The binder covered a patch of rubredoxin made of short strands and the loops around them, where cysteines and a histidine lay among hydrophobic, acidic and basic side chains. Rubredoxins are small electron carriers that hold an iron atom with four cysteines.

Target sequence: MLFPVLKEEMVELVQKNASSRWVCLECHYIYDPAKGDKTQEIPPGISFESLPDTWRCPECKILKVKKGVFRRLEE

The binder was an antibody Fv, which began as: VH: EVQLVESGAEVKKPGSSVKVSCKASGYTFRLLAMHWVRQAPGQGLEWMGGINTITGTPYYAQKFQGRVTITADESTSTAYMELSSLRSEDTAVYYCARKGNIEGPVLDVWGQGTTVTVSS VL: QSALTQPASVSGSLGQSVTISCTGTSSNMGEDNYISWYQQHPGKAPNLMIYETTRASGVSNRFSGSKSGNTASLTISGLQAEDEADYYCSSSSRARYFVFGGGTKLTVL

The predicted pose of the binder on its target:
């Protein structure tokens, strides 16, 4: 980290981004951190970025890590 | 409350086209895909296709590939299904149905259906 | 020929139980497929009842779903007159492609 921001601003940005929903552009599944994903044992409160590389869309099974598949919903 | 309201009944001649609309309300239109299912008189449900409402990418059942065009207009929260080169076998009720945002790919909200009659 | 096979009709008396089967293959009834059940009364749109083994919101606990091998089952207990309807199973692939069974007419005697 080359230029730390103010501690409070960094914490708020991380918390806001961690709660963002993400949409699978292949099938319209929406990953919601508030709900997690019971089918792959992801509890509520886990950000999309923290999902393991083996995690797949629970509806269409496309890998999280496939480029360009998931988009953050701007809210 | 979530609603899908379809356009009115149509009577068409063979060889023509029909375009059915499905206006959505009660949710954010671009967050959920829209699908089309038809049912001929006395017959079962037949999936025709759907559309990703963010990218505009349609998906078609093989049987209808080349004859069906599915589109969406976010500014009016309306999906459309157009079926061309109509035949008497296309006489059916045409439903729009939303892919739900519950745990799984299901069709959770349905329009009231549009009757299309193709007669010579 | 429907990709998912259902009996054309089943019947049961008031208060009894019936089971409607939906049989496919490993390609449309496997681990990567999502199974759902719809009820349709005459002249009305289909209504989602069961997705996998979970009841949709507002659906009576008299309805239950199960799956074993390549066969899914819808069981309706305590049959009531309003249960008389057509029932369809559906399988989805990759959350974008759907296929329906041929439908089962339930008659309540």
């Amino acid at each position: 980290m080359l230029f730390p921001v103010l501690k409070e601003e960094m914490v708020e940005l991380v918390q806001k981004n961690a709660s963002s929903r993400w949409v699978c552009l292949e099938c319209h599944y929406i990953y919601d951190p508030a709900k997690g994903d019971k089918t792959q044992e992801i509890p509520p409160g886990i950000s999309f970025e923290s999902l393991p590389d083996t995690w797949r869309c629970p509806e269409c099974k496309i890998l999280k890590v496939k480029k360009g598949v998931f988009r953050r919903l701007e809210e | 409350e979530v609603q899908l309201v379809e356009s009115g009944a149509e009577v068409k001649k063979p060889g023509s086209s029909v375009k059915v609309s499905c206006k959505a309300s009660g949710y954010t239109f671009r967050l959920l895909a829209m699908h089309w299912v038809r049912q001929a008189p006395g017959q079962g449900l037949e999936w025709m296709g759907g559309i990703n409402t963010i990218t505009g990418t349609p998906y078609y059942a093989q049987k209808f590939q080349g004859r069906v065009t599915i589109t969406a207009d976010e500014s009016t929260s309306t999906a459309y299904m157009e079926l061309s080169s109509l035949r008497s076998e296309d006489t059916a009720v045409y439903y729009c149905a939303r892919k739900g945002n519950i745990e799984g790919p299901v069709l959770d909200v349905w329009g009231q259906g549009t009757t299309v009659t193709v007669s010579s | 020929q429907s990709a998912l096979t259902q009996p054309a009709s089943v019947s049961g008396s008031l208060g009894q139980s019936v089971t409607i089967s939906c049989t496919g293959t490993s390609s449309n009834m496997g681990e990567d497929n999502y199974i759902s059940w719809y009820q349709q009364h005459p002249g009305k749109a289909p209504n989602l009842m069961i997705y996998e083994t979970t009841r949709a919101s507002g659906v009576s606990n008299r309805f239950s779903g199960s799956k074993s091998g390549n066969t899914a089952s819808l069981t309706i207990s305590g049959l009531q007159a309003e249960d008389e309807a057509d029932y369809y199973c559906s399988s989805s692939s990759r959350a974008r492609y759907f296929v329906f069974g041929g439908g089962t007419k339930l008659t309540v005697l």

All structures and outcomes here were predicted by a model, and none was measured. Residues are numbered sequentially along each chain, without an antibody numbering scheme. Each variant was made from and compared with the working design, meaning the best so far, and only an improvement replaced it. The starting design had no reliable placement on the target.

When heavy-chain L31V was introduced into the starting design, predicted binding declined. The substitution shortened and rebranched a hydrophobic side chain in CDR-H1. Neither version could be placed with confidence, so no contact explained the decline, and leucine stayed.

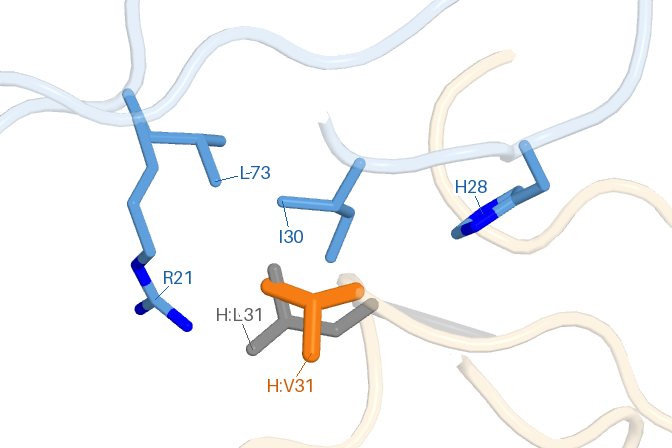
Heavy-chain L31V is shown with the old side chain in gray, the new one in orange, and target Arg21, His28, Ile30 and Leu73 in blue. Here and below, any dashes link polar atoms that lie close in one sampled model; the text goes by what most predictions agree on, which may be fewer bonds.

With light-chain R96K applied, binding was expected to strengthen. The complex now had a well-defined pose, in which Lys96 of CDR-L3 lay against target Glu26, formed a salt bridge with it and hydrogen-bonded to its backbone. Arginine is also positive, so the advantage may have come from how lysine's smaller charged tip fitted. This variant became the working design.

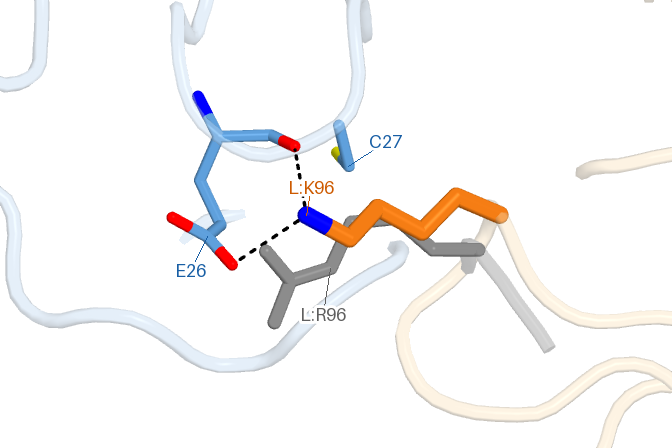
Light-chain R96K is shown with target Glu26 and Cys27.

The predicted effect of heavy-chain N52Y/I54S was much weaker binding. In CDR-H2, Asn52 had hydrogen-bonded to the backbone of target Leu25 and rested against His28, while heavy-chain Ile54 had covered target Val23 and His28. The variant had no dependable pose and was dropped. A bulky ring replacing a small amide, the loss of hydrophobic surface, or both could have been responsible.

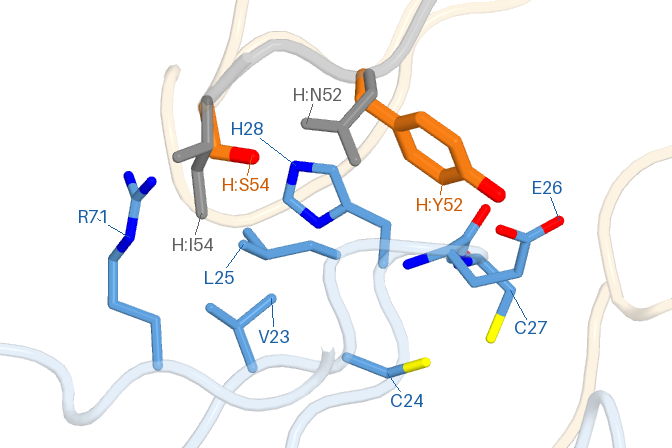
Heavy-chain N52Y/I54S is laid onto the earlier pose, beside target Val23, Leu25, Glu26 and His28.

Introducing heavy-chain L31K/A33T made predicted binding fall steeply. Heavy-chain Leu31 had lain against target Ile30 and Leu73, with its backbone hydrogen-bonded to His28, which heavy-chain Ala33 also touched. No trustworthy pose remained. Lysine may have been unwelcome near target Arg21, or threonine may have crowded the histidine. Neither was kept.

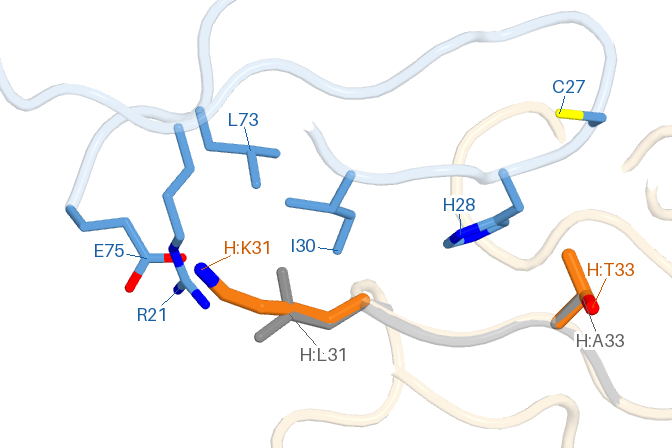
Heavy-chain L31K/A33T is laid onto the earlier pose, beside target Arg21, His28, Ile30 and Leu73.

When light-chain D32Y/A95S was applied, binding was expected to remain about the same. In CDR-L1, Tyr32 leaned on target Lys61, which the aspartate had only grazed. Light-chain Ser95 kept alanine's contacts with target Cys27 and Glu59 and added a hydrogen bond to Glu59, but lost Cys60. New contacts did not add up to a net gain, and the working design stood.

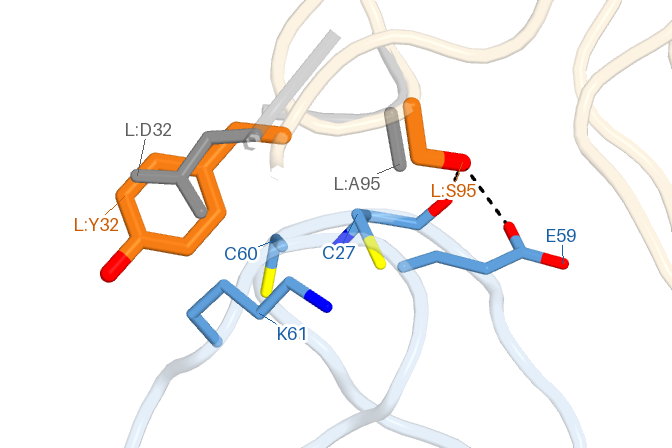
Light-chain D32Y/A95S is shown with target Cys27, Glu59, Cys60 and Lys61.

The predicted effect of heavy-chain L31Y with light-chain A95V was weaker binding. Both substitutions enlarged side chains already touching the target, the leucine at Ile30 and Leu73 and the alanine at Cys27, Glu59 and Cys60. Crowding was plausible at either site, but the variant could not be placed reliably enough to tell. It was set aside.

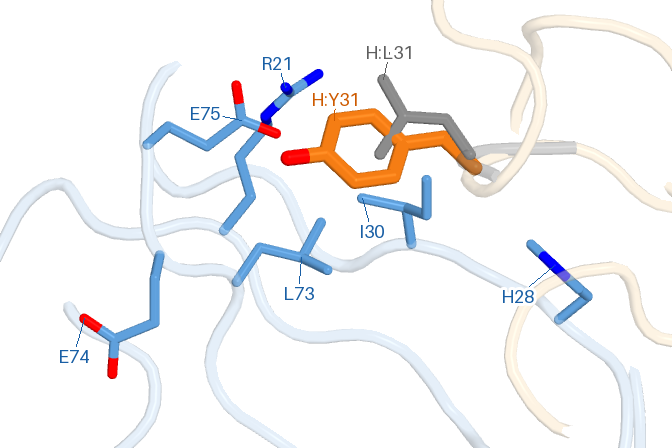
Heavy-chain L31Y is laid onto the earlier pose, beside target Arg21, His28, Ile30 and Leu73.

When heavy-chain K99I and light-chain A95K were introduced together, modelled binding declined sharply. Lys99 in CDR-H3 had formed a salt bridge with target Glu59 and a hydrogen bond to the backbone of Cys27, neither of which an isoleucine side chain can make. The new light-chain lysine also put a long side chain where a methyl group had sat. The pose became uncertain, and both substitutions were discarded.

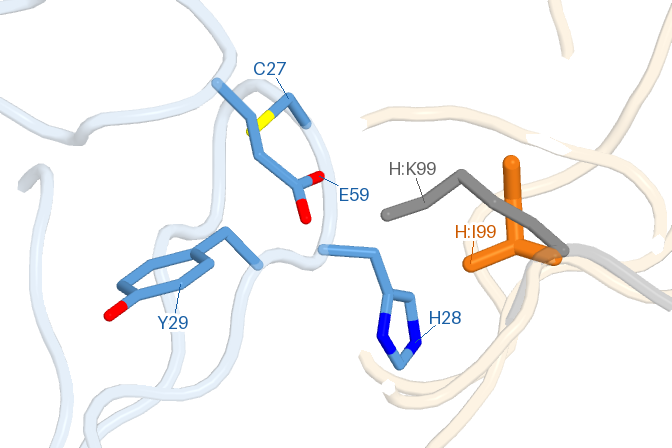
Heavy-chain K99I is laid onto the earlier pose, beside target Cys27, His28, Tyr29 and Glu59.

With heavy-chain I54D alone, binding was expected to weaken greatly. Isoleucine's contacts with target Val23 and His28 gave way to no reliable pose at all. This site probably favored a nonpolar side chain, since burying a carboxylate strips away its water at considerable cost. Isoleucine was retained.

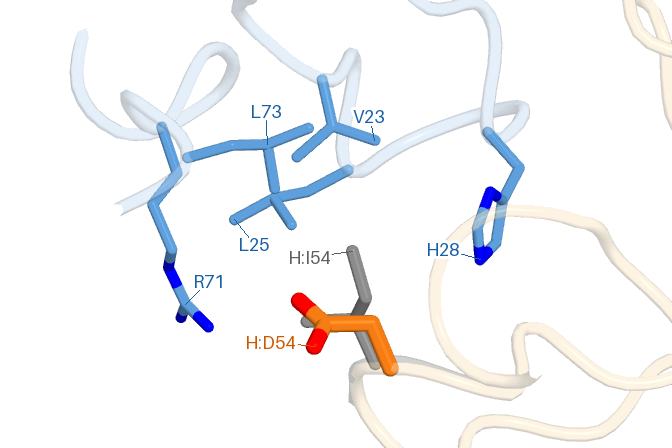
Heavy-chain I54D is laid onto the earlier pose, beside target Val23, Leu25, His28 and Arg71.

The computed effect of heavy-chain L32Y was stronger binding. This CDR-H1 residue only brushed target His28 before and after, and the changes lay elsewhere. Heavy-chain Asn52 gained a hydrogen bond to the backbone of target Glu26, while heavy-chain Asn101 met His28 and formed a backbone-to-backbone hydrogen bond with target Ile30. In exchange, heavy-chain Leu31 lost its bond to His28, heavy-chain Ile54 left target Val23, and light-chain Ala95 left target Cys60. Tyrosine seemed to act indirectly by reseating the loops, and it was carried forward.

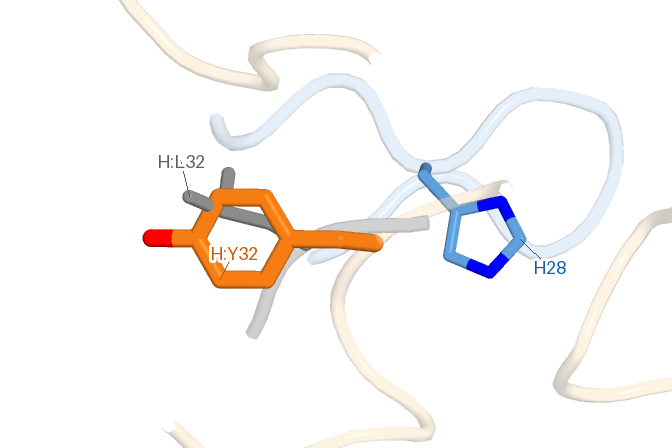
Heavy-chain L32Y is shown with target His28.

When heavy-chain R30K and light-chain A95V were introduced, predicted binding dropped markedly. Heavy-chain Arg30 had hydrogen-bonded to target His28 through its backbone, and light-chain Ala95 had fitted against target Cys27 and Glu59, sharing a backbone hydrogen bond with the latter. The variant lacked a credible pose and was rejected. Valine at light-chain position 95 had now appeared in two losing pairs, which suggested limited room without isolating the cause.

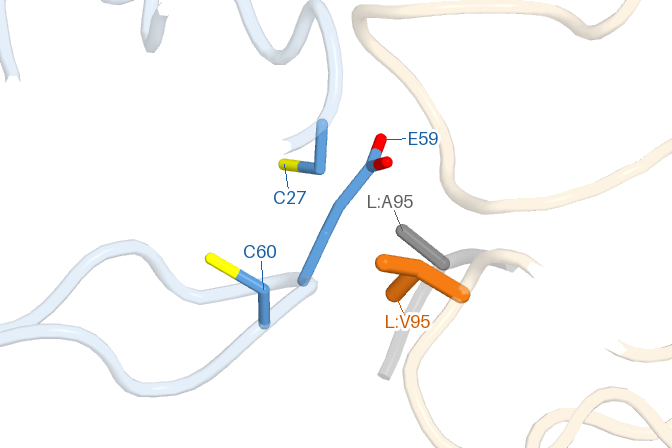
Light-chain A95V is shown with target Cys27, Glu59 and Cys60.

Applying heavy-chain L31W was expected to weaken binding. Leucine by now only skimmed target His28 and Leu73, whereas tryptophan pressed against Val23 and Leu73, and heavy-chain Asn101 gained contact with target Tyr29. These fuller contacts did not explain the decline, and leucine remained.

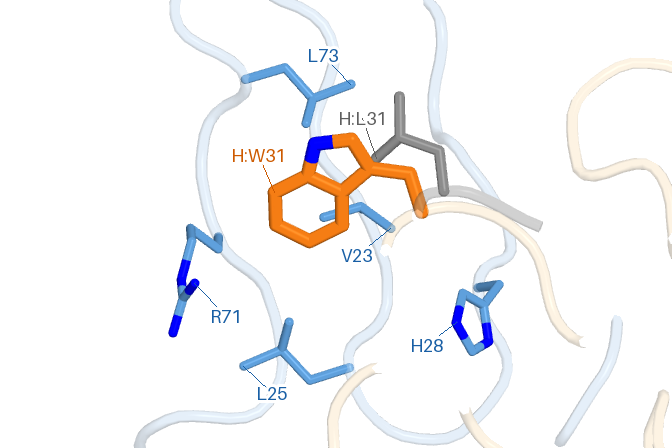
Heavy-chain L31W is shown with target Val23, His28, Arg71 and Leu73.

Light-chain R94K left predicted binding neither clearly stronger nor weaker. The CDR-L3 arginine had rested on target Cys60, while lysine made only glancing contact with Cys27, Glu59 and Cys60. Light-chain Ala95 regained Cys60 but lost its backbone bond to Glu59, and light-chain Asp32 lost the contact and salt bridge it had by then formed with target Lys61. The exchange seemed tolerated, but arginine stayed.

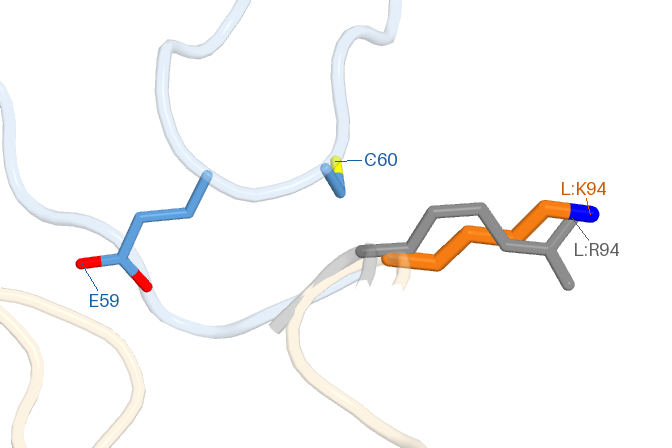
Light-chain R94K is shown with target Glu59 and Cys60.

When light-chain A95G was introduced, computed binding improved. Glycine gave up alanine's packing against target Cys27 and Glu59 but preserved the backbone-to-backbone hydrogen bond with Glu59. Heavy-chain Asn101 gained contact with target Tyr29, while light-chain Lys96 lost its packing against target Glu26. The backbone apparently mattered more here than the side chain, and glycine's flexibility may have eased its approach. The substitution joined the working design.

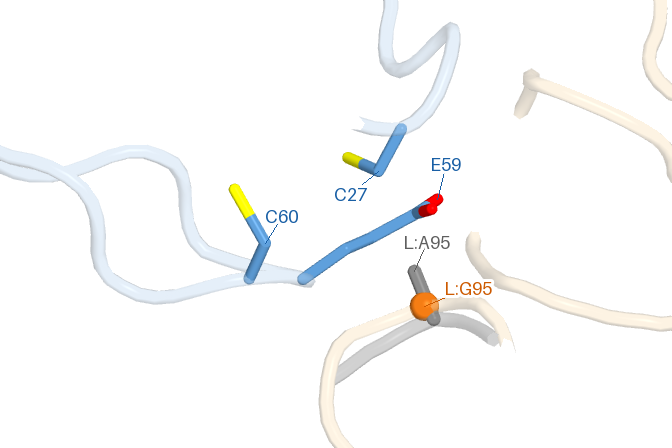
Light-chain A95G is shown with target Cys27, Glu59 and Cys60.

With heavy-chain R30L/T55P applied, binding was expected to strengthen. Leucine kept the backbone hydrogen bond to target His28 while removing a positive charge near target Arg71. In CDR-H2, proline settled against target Leu25, which threonine had scarcely reached. Heavy-chain Ile54 traded its packing on His28 for a backbone hydrogen bond to it and met target Val23 and Arg71. Heavy-chain Asn101 lost target Tyr29, and light-chain Asp32 lost its salt bridge to target Lys61. Reduced repulsion and better hydrophobic fit could each have helped, and both substitutions were kept.

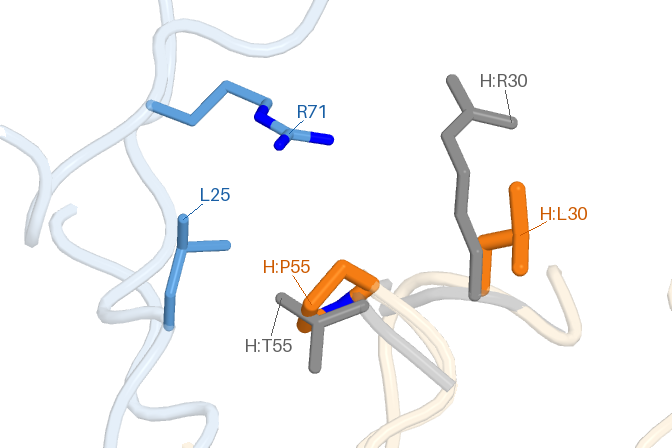
Heavy-chain R30L/T55P is shown with target Leu25 and Arg71, the old binder laid onto the new pose.

The predicted effect of heavy-chain P55A/G100Q was far weaker binding. Alanine still touched target Leu25, and glutamine in CDR-H3, like glycine, only grazed target Glu59. However, heavy-chain Asn52 lost its bond to target Glu26, and heavy-chain Ile54 left target Arg71 and reverted from bonding with His28 to packing against it. Heavy-chain Leu31 gained contact with target Ile30, and heavy-chain Asn101 a bond to the His28 backbone, apparently without compensating. Losing proline's rigidity or glycine's freedom may have reshaped the loops, and the pair was dropped.

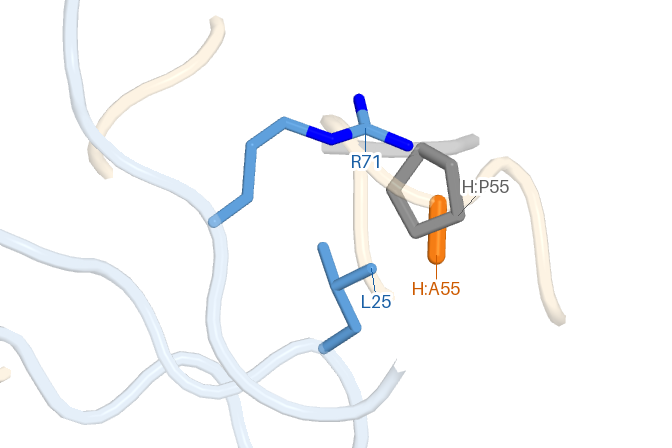
Heavy-chain P55A is shown with target Leu25 and Arg71.

When heavy-chain L30N was introduced, predicted binding held steady. Both residues hydrogen-bonded to target His28 through the backbone, which probably explained why two quite different neutral side chains served about equally. The working design kept leucine.

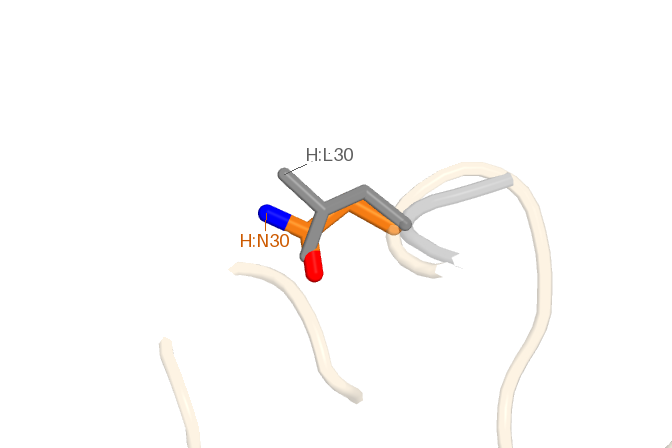
Heavy-chain L30N is shown with no target residue close enough to be drawn.

Applying heavy-chain L31D/I102D was expected to strengthen binding. Heavy-chain Asp31 exchanged leucine's contact with target Leu73 for a salt bridge to Arg21 and contact with Ile30. In CDR-H3, Asp102 formed a salt bridge with target Lys35, against which isoleucine had merely rested, while heavy-chain Asn101 lost its packing on target Ile30. Matching these basic residues with acids probably helped, although the two contributions could not be separated. Both were carried forward.

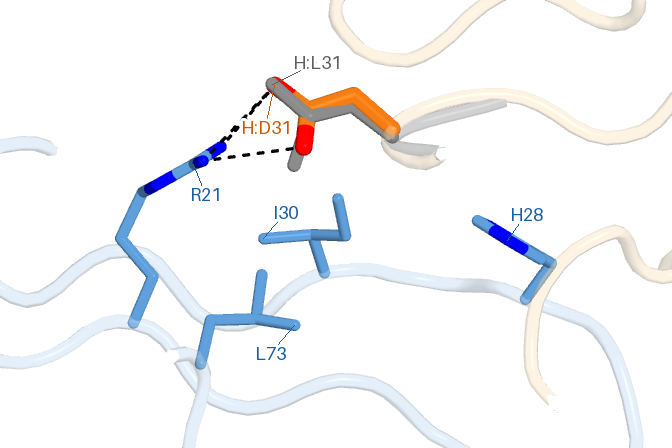
Heavy-chain L31D is shown with target Arg21, His28, Ile30 and Leu73.

The best design overall combined heavy-chain R30L/L31D/L32Y/T55P/I102D with light-chain A95G/R96K. It had a confidently modelled interface and was predicted to bind far better than the start.

Final sequence: VH: EVQLVESGAEVKKPGSSVKVSCKASGYTFLDYAMHWVRQAPGQGLEWMGGINTIPGTPYYAQKFQGRVTITADESTSTAYMELSSLRSEDTAVYYCARKGNDEGPVLDVWGQGTTVTVSS VL: QSALTQPASVSGSLGQSVTISCTGTSSNMGEDNYISWYQQHPGKAPNLMIYETTRASGVSNRFSGSKSGNTASLTISGLQAEDEADYYCSSSSRGKYFVFGGGTKLTVL

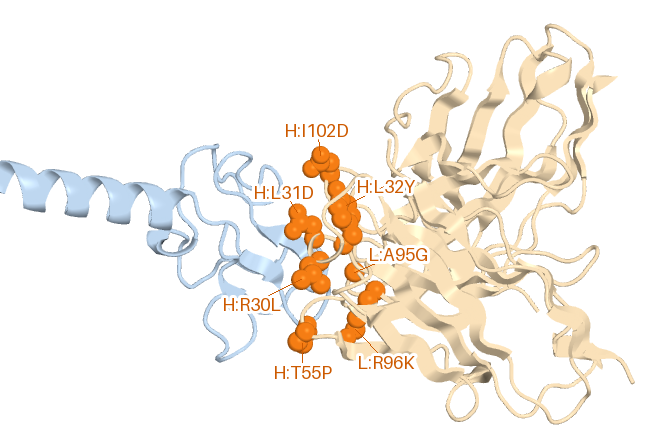
The whole final complex is shown with the target in pale blue, the binder in pale orange, and side chains that differ from the start as orange spheres.

The predictions favored a binder that matched this surface charge by charge. Light-chain Lys96 and heavy-chain Lys99 faced target Glu26 and Glu59, while heavy-chain Asp31 and Asp102, tested only together, faced target Arg21 and Lys35. Around target His28, the favored heavy chain offered a small Ala33 and hydrogen bonds from Asn52 and Thr53, with nonpolar Ile54 and Pro55 covering target Val23 and Leu25. Where the backbone made the bond, the predictions favored glycine at light-chain position 95 and accepted either neutral residue tried at heavy-chain position 30. Heavy-chain Tyr32 appeared to support the interface indirectly.

The predictions argued against aspartate at heavy-chain position 54 and against valine or tryptophan at heavy-chain position 31. Less certainly, because the evidence came from paired substitutions, they also discouraged a positive charge beside target Arg71, valine or lysine at light-chain position 95, and the loss of heavy-chain Asn52, Pro55, Lys99 or Gly100.